# Fitting a nanobody to an AlpA family regulator

How can a binder cover nonpolar side chains without leaving the charges beside them short of partners? That is the problem at this site on an AlpA family phage regulatory protein from Methylococcaceae, where helices mix leucine and alanine with acidic and basic residues, and neighbouring loops add phenylalanines. The structures and binding effects here are all predictions, as none of these binders has been made or tested.

Target sequence: MKQFFPSTIQFRKLPDVKESTGDSRTTHYRKIQDGLMTRPVSRGGGRVAWPGYEIDAINRARVSGFRDEAIKDLVTKLHELRSLETWA

Starting nanobody: QVQLVESGGGLVRTGGSLRLSCAASGSNSHIFGAKWYRQAPGLQREWIATINIVSRTRYASSVEGRFTGSRENEETVYLYLNNLEPEDTAVYYCEVELLLSEETYWGQGTQVTVSS

The two are predicted to dock like this:
Amino acid sequence: MKQFFPSTIQFRKLPDVKESTGDSRTTHYRKIQDGLMTRPVSRGGGRVAWPGYEIDAINRARVSGFRDEAIKDLVTKLHELRSLETWA
Amino acid sequence: QVQLVESGGGLVRTGGSLRLSCAASGSNSHIFGAKWYRQAPGLQREWIATINIVSRTRYASSVEGRFTGSRENEETVYLYLNNLEPEDTAVYYCEVELLLSEETYWGQGTQVTVSS
């Protein structure tokens, strides 16, 4: 199976994530607690970021009308993909 | 239990259009991605499109520019078939991967027939 996008991972820090989602900081972290957003990745020194493709996938799902139950399932899948070698 | 149903096939004239639907139902019916295939009589099954939430849709060269994949919601994907030609006549299938399973599921297929 050919490996398809994402072929690279670009990290987004919180300001860029907020710009991408339109959510406040408080809303963003509440969504993480509720399973509606992926957990951040540590960048060391207490700094965190999110893989950009995860933010984009969640945005695409919401544009497609995914309800919150499906968003939670997507977040579970996205966390699993972080450890898998094969994509697509 | 998961059920997968393709629909939207039919008889159209050359140059016509159809919208195929692939819908999942059951206890685990949220779709991560789908692959569309077709099989004409006497030929091998041919991959034609791949749709998933983490990457852009990809197409076989034989249909690129004419067919468009999209998502309707968490349980349904579409394949829009445009500018149909007699050579597009086939049974069309979707193979679906769900969000909470790594296994894939197939439907029974939907017949597309393009007349000259």

Numbering runs sequentially along each chain and follows no antibody scheme. At the start, binder I53 lies against target A57, R60, A61 and L74, and binder L99 against target D73, L74 and K77. Binder H30 hydrogen-bonds to target D73, while binder E97 and E74 form salt bridges with target K77 and R67, respectively.

Each variant makes its changes in the best nanobody so far, called the incumbent, and replaces it only by scoring above it.

## The CDR3 edge and the target's N-terminal loop

What does the charge reversal E102K in CDR3 do?

Result: The variant scores far below the starting design. Binder E102 sits near the like charge of target E80, so lysine might seem a natural partner, yet the variant cannot be placed on the target with confidence. The contacts do not explain the loss.

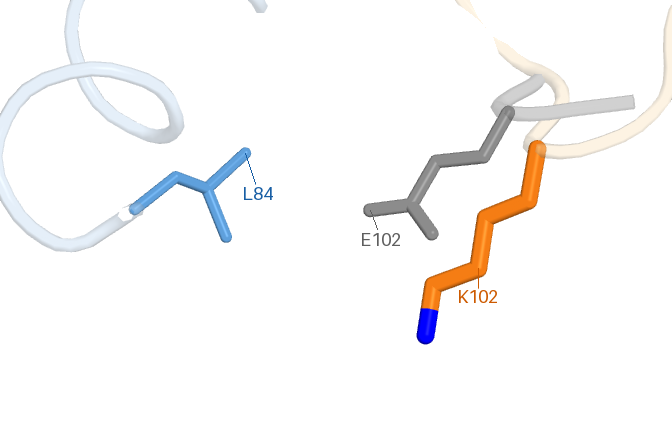
E102K overlaid on the earlier design's pose near target L84, with the old side chain gray, the new one orange and the target residue blue. Dashes in these pictures mark polar contacts in a single prediction; some don't hold up in repeat predictions, and the text doesn't count them.

How does S55L in CDR2 fare?

Result: Predicted affinity is higher, and this variant becomes the incumbent. Serine only grazes target R60, whereas leucine rests against F4, F5 and P6 in the target's N-terminal loop. Binder V54 also gains a backbone hydrogen bond to target R60. Covering the loop's nonpolar rings is the likely benefit.

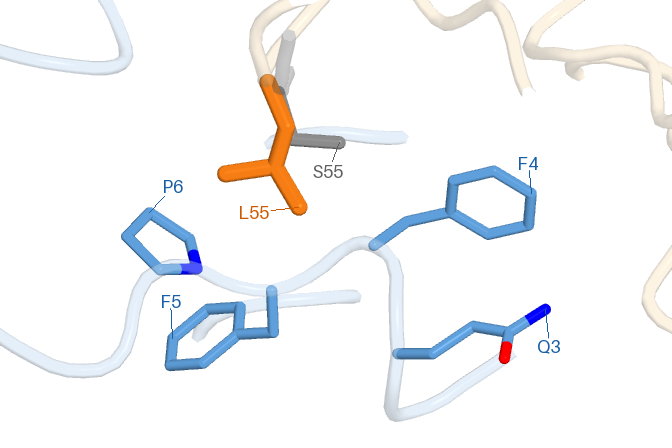
S55L with target Q3, F4, F5 and P6.

## The helical face

What follows from I53Y, also in CDR2?

Result: Predicted affinity is far lower. Tyrosine keeps the backbone hydrogen bond to target R60 and reaches F66, but gives up A57 and L74. Binder V54 loses its hydrogen bond, and framework R71 leaves target S64 and F66. The ring is probably too bulky here and displaces its neighbours.

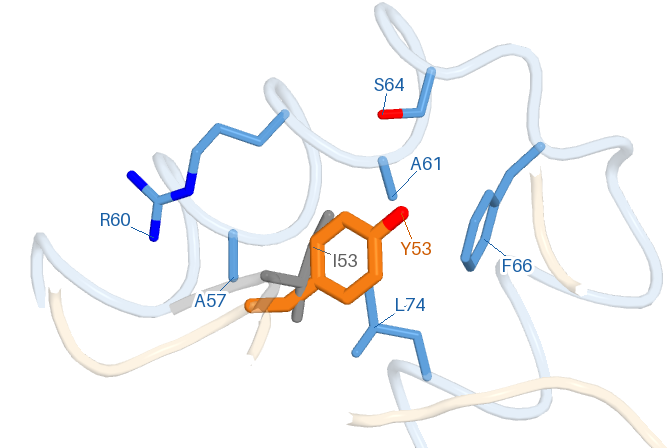
I53Y with target A57, R60, A61, S64, F66 and L74.

How does F32Y+I53L, spanning CDR1 and CDR2, compare?

Result: It scores about level with the incumbent, which stays. Binder Y32 keeps target K77 but drops F4 and L81, while binder L53 trades target A57 for F66. Binder V54 loses its hydrogen bond but meets target F5, and binder L55 adds target Q3. These shifts may roughly cancel.

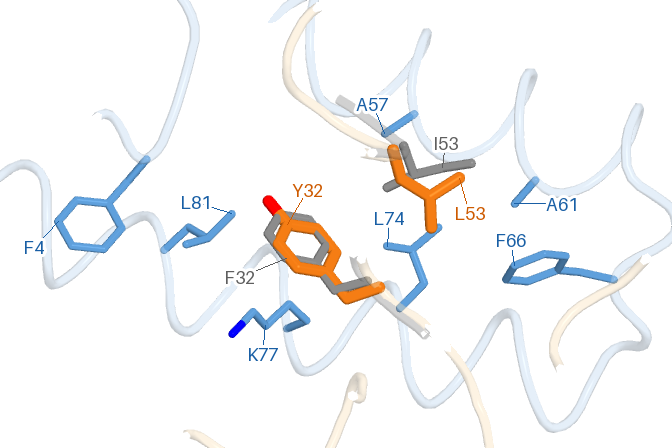
F32Y+I53L with target F4, A57, A61, F66, L74, K77 and L81.

What is the effect of L99F+S101R in CDR3?

Result: The pair scores below the incumbent. Phenylalanine retains leucine's contacts with target D73, L74 and K77 and adds F66. Arginine finds no lasting partner, where serine brushed target K77. An added contact is thus no guarantee of improvement, though either change could be responsible.

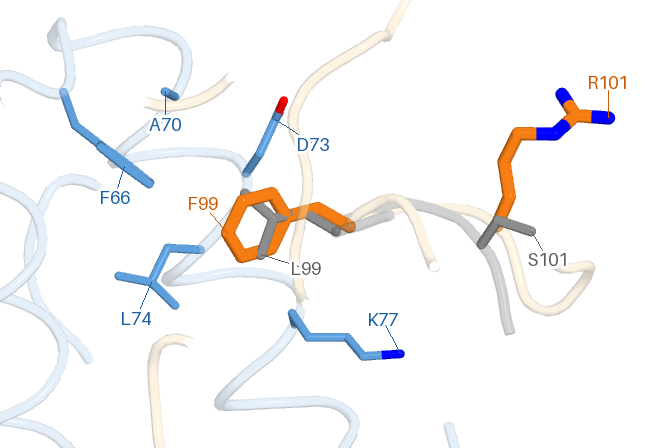
L99F+S101R with target F66, A70, D73, L74 and K77.

What happens when two earlier changes meet in I53L+E102K?

Result: Predicted affinity is essentially unchanged, and neither is kept. Binder L53 lies against target A61, F66 and L74, and binder V54 again loses its hydrogen bond. Binder K102 now forms a salt bridge with target E80. Lysine is therefore tolerated in this background, but its bridge brings the pair no net gain.

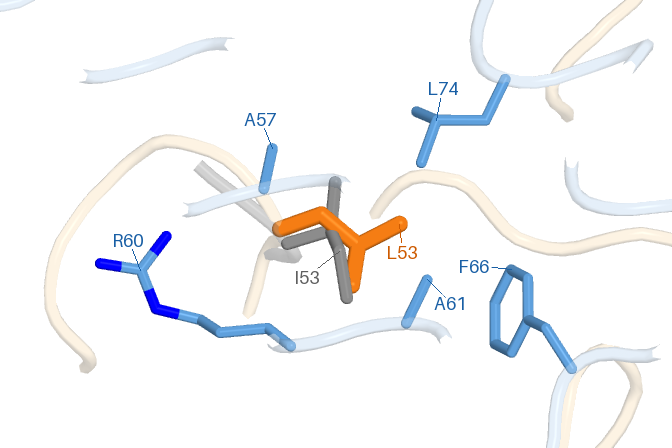
I53L with target A57, R60, A61, F66 and L74.

Where does R58Y+E97G, in CDR2 and CDR3, land?

Result: It scores far below the incumbent. No reliable binding arrangement emerges. Binder R58 only skims target Q3, whereas binder E97 forms a salt bridge with target K77. Removing that charge partner is the more obvious suspect, although the two changes are not separated.

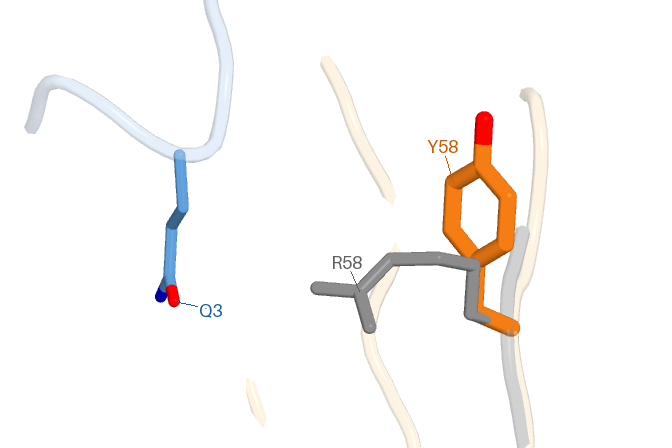
R58Y overlaid on the earlier design's pose, with target Q3.

## CDR1 and its neighbouring loops

What does F32Y+R56P do across CDR1 and CDR2?

Result: This variant scores above the incumbent and replaces it. Tyrosine again touches only K77 of the target, and binder position 56 has no steady contact before or after, so the contacts do not account for the gain. Proline might stiffen CDR2, or tyrosine's hydroxyl might suit a partly exposed spot, but neither can be credited alone.

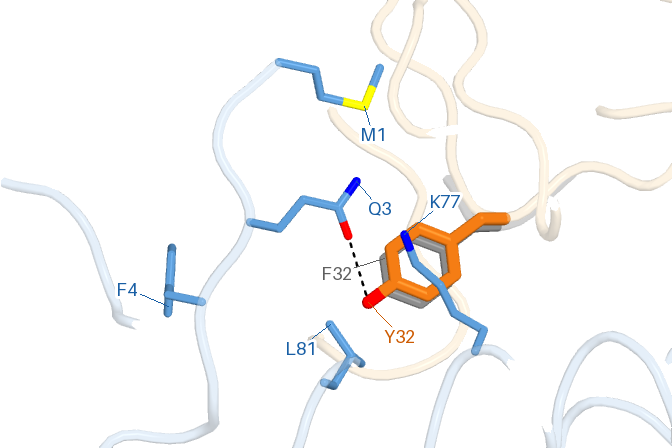
F32Y with target M1, Q3, F4, K77 and L81.

How does I53L+L100Y, in CDR2 and CDR3, perform?

Result: Predicted affinity is lower. Binder L53 exchanges packing against target R60 for F66 and L74, keeping its backbone hydrogen bond. Binder Y100 stays against target D73 and adds a hydrogen bond to it. These contacts look reasonable and leave the decline unexplained.

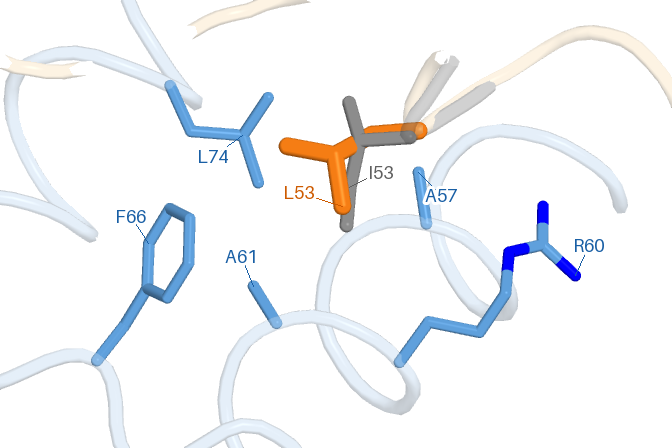
I53L with target A57, R60, A61, F66 and L74.

What comes of H30F+Y32F, both in CDR1?

Result: The variant scores far below the incumbent. Its position on the target is uncertain. In the incumbent, H30 lies against target E69 and A70 and hydrogen-bonds to D73, which phenylalanine's side chain cannot do. Since earlier designs accommodate binder F32, suspicion falls mainly on losing the histidine.

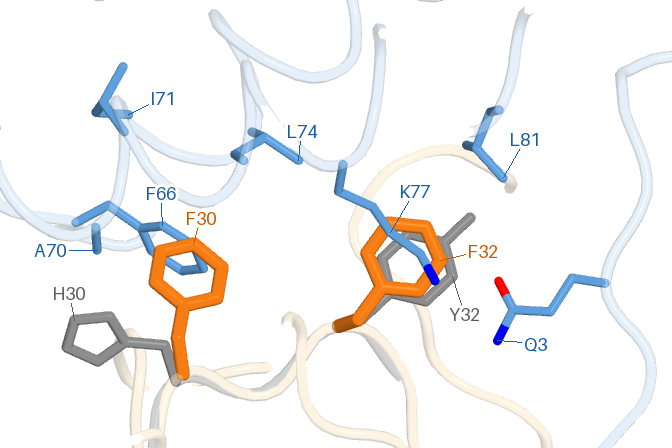
H30F+Y32F overlaid on the earlier design's pose, with target Q3, F66, A70, I71, L74, K77 and L81.

What if CDR2 and CDR3 exchange aliphatic side chains, in V54L+L99V?

Result: Predicted affinity is much lower. Binder L54 keeps valine's contact with target Y53 and makes a backbone hydrogen bond to target R60. Binder V99 still touches target D73 but no longer reaches L74 or K77. Valine may be too short there, though the larger residue at binder position 54 could also cost something.

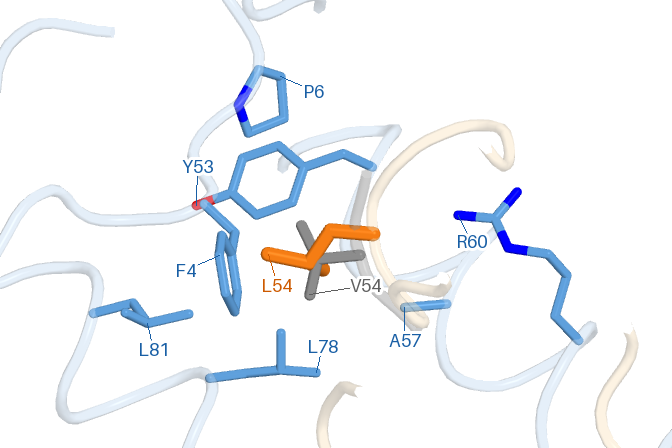
V54L with target F4, P6, Y53, A57, R60, L78 and L81.

How does Y32W+V54S, in CDR1 and CDR2, turn out?

Result: It scores far below the incumbent. Tryptophan extends from target K77 to F4, L74 and L81. Serine hydrogen-bonds to the backbone of target F4 and makes a backbone hydrogen bond to R60, but loses valine's packing on target Y53. Polar bonds may be poor compensation for that nonpolar contact, or tryptophan may crowd the interface.

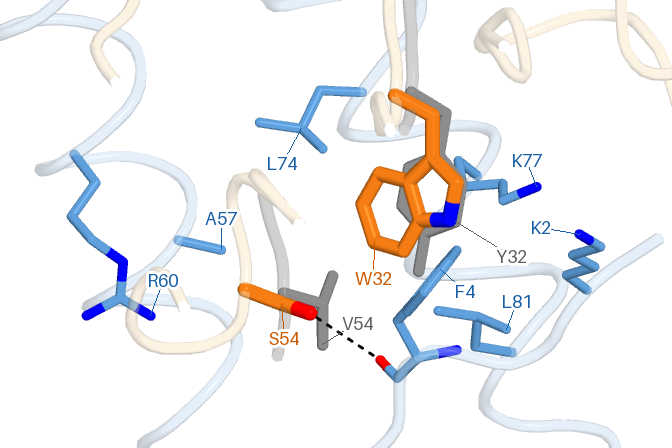
Y32W+V54S with target K2, F4, A57, R60, L74, K77 and L81.

What about H30L+V54I in the same two loops?

Result: Predicted affinity is far lower than the incumbent's. Binder I54 reaches beyond target Y53 to A57, L74 and L78, and framework E74 gains a hydrogen bond to the backbone of target R67. Binder L30, however, keeps only target A70, losing E69 and the bond to D73. This again suggests that the acidic patch needs a polar partner.

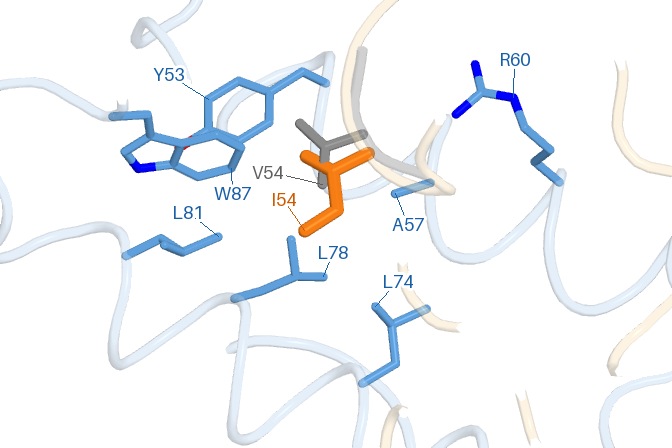
V54I with target Y53, A57, R60, L74, L78, L81 and W87.

## Around target D73 and K77

What is the effect of Y32R+L99P, in CDR1 and CDR3?

Result: The pair scores far below the incumbent. The modelled complex is too uncertain to supply new contacts, but both original residues lie against target K77. Arginine would bring a like charge near that lysine, while proline would shorten the side chain's reach and constrain CDR3. Either could be disruptive.

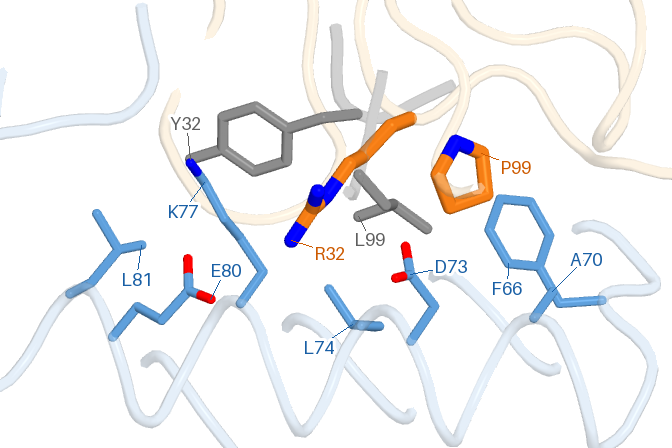
Y32R+L99P overlaid on the earlier design's pose, with target F66, A70, D73, L74, K77, E80 and L81.

How does L100R+S101G in CDR3 fare?

Result: Predicted affinity is higher, and both changes carry forward. Arginine lies against target D73 as leucine did, and glycine lightly touches target K77 where serine had no steady contact. A positive charge near aspartate may help, although no salt bridge appears. Glycine could also let the loop settle more comfortably.

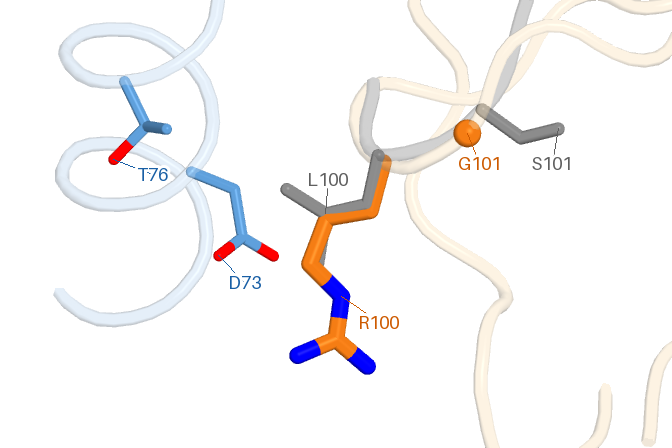
L100R+S101G with target D73 and T76.

What does Y32S in CDR1 do on its own?

Result: It scores below the incumbent. Serine loses tyrosine's contact with target K77. Elsewhere, binder I53 gains target L74 and binder V54 loses target F5. The aromatic ring probably offers a surface for lysine's hydrocarbon stem that serine is too small to provide.

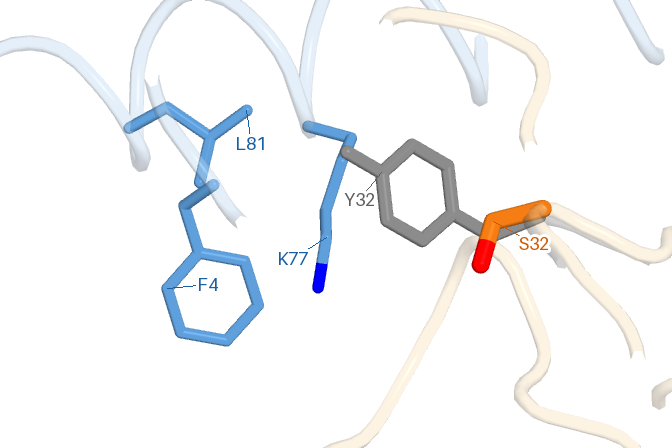
Y32S with target F4, K77 and L81.

What happens when Y32F+R100L restores two starting residues?

Result: Predicted affinity is lower, so the incumbent stands. Binder F32 regains target F4 and L81, binder L100 adds target T76, and binder K35 meets target M1, while binder V54 loses target F5. Despite the wider packing, at least one of the two changed positions appears better served by its more polar residue.

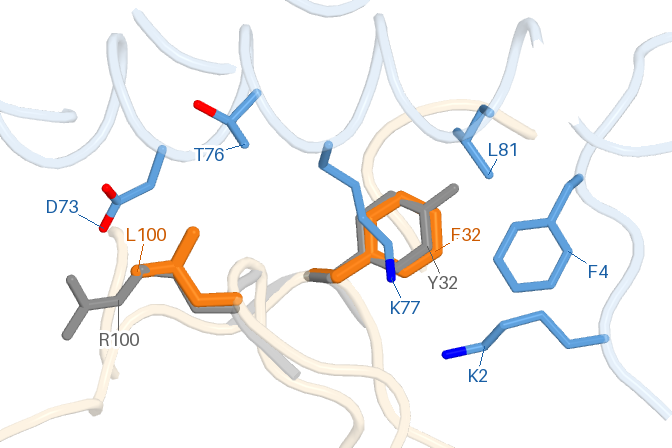
Y32F+R100L with target K2, F4, D73, T76, K77 and L81.

## The whole interface

The best design carries F32Y+S55L+R56P+L100R+S101G. Its predicted affinity is far higher than the starting nanobody's, and its interface is modelled with confidence.

Final sequence: QVQLVESGGGLVRTGGSLRLSCAASGSNSHIYGAKWYRQAPGLQREWIATINIVLPTRYASSVEGRFTGSRENEETVYLYLNNLEPEDTAVYYCEVELLRGEETYWGQGTQVTVSS

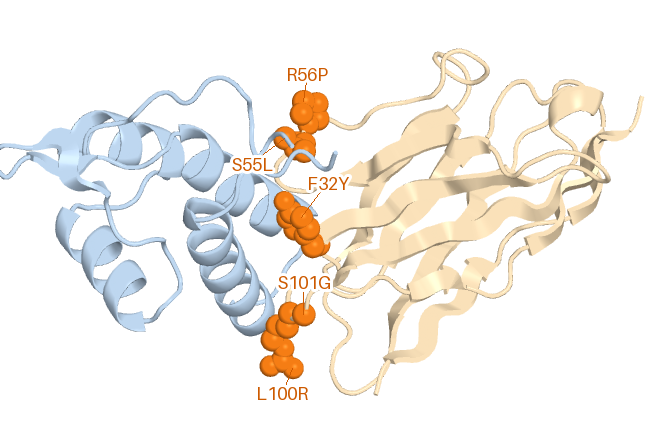
The final complex, with the target pale blue, the binder pale orange and side chains that differ from the start as orange spheres.

The predictions favor aliphatic side chains at binder positions 53 to 55. Leucine at 55, covering the target's N-terminal loop, is the only gain traced to a single change. Binder I53 suits target R60 and A61, with leucine tolerated in some combinations, and binder V54 rests on target F5 and Y53. In CDR3, L99 spans target D73, L74 and K77. Every replacement at binder 54 or 99 scores lower, though always alongside another change.

Around these contacts, the predictions favor polar partners: binder H30 hydrogen-bonding to target D73, binder E97 pairing with target K77, and framework E74 pairing with target R67 while it and framework R71 lie against target F66. They also favor a ring at binder position 32 against target K77, best as tyrosine accompanied by P56, and the CDR3 combination of R100 with G101.

They disfavor a bulky ring at binder position 53, a small side chain at 32, and variants that remove the polar groups at 30 or 97. Extra contact alone is a poor guide on this target, since several variants touch it in new places and still have lower predicted affinity.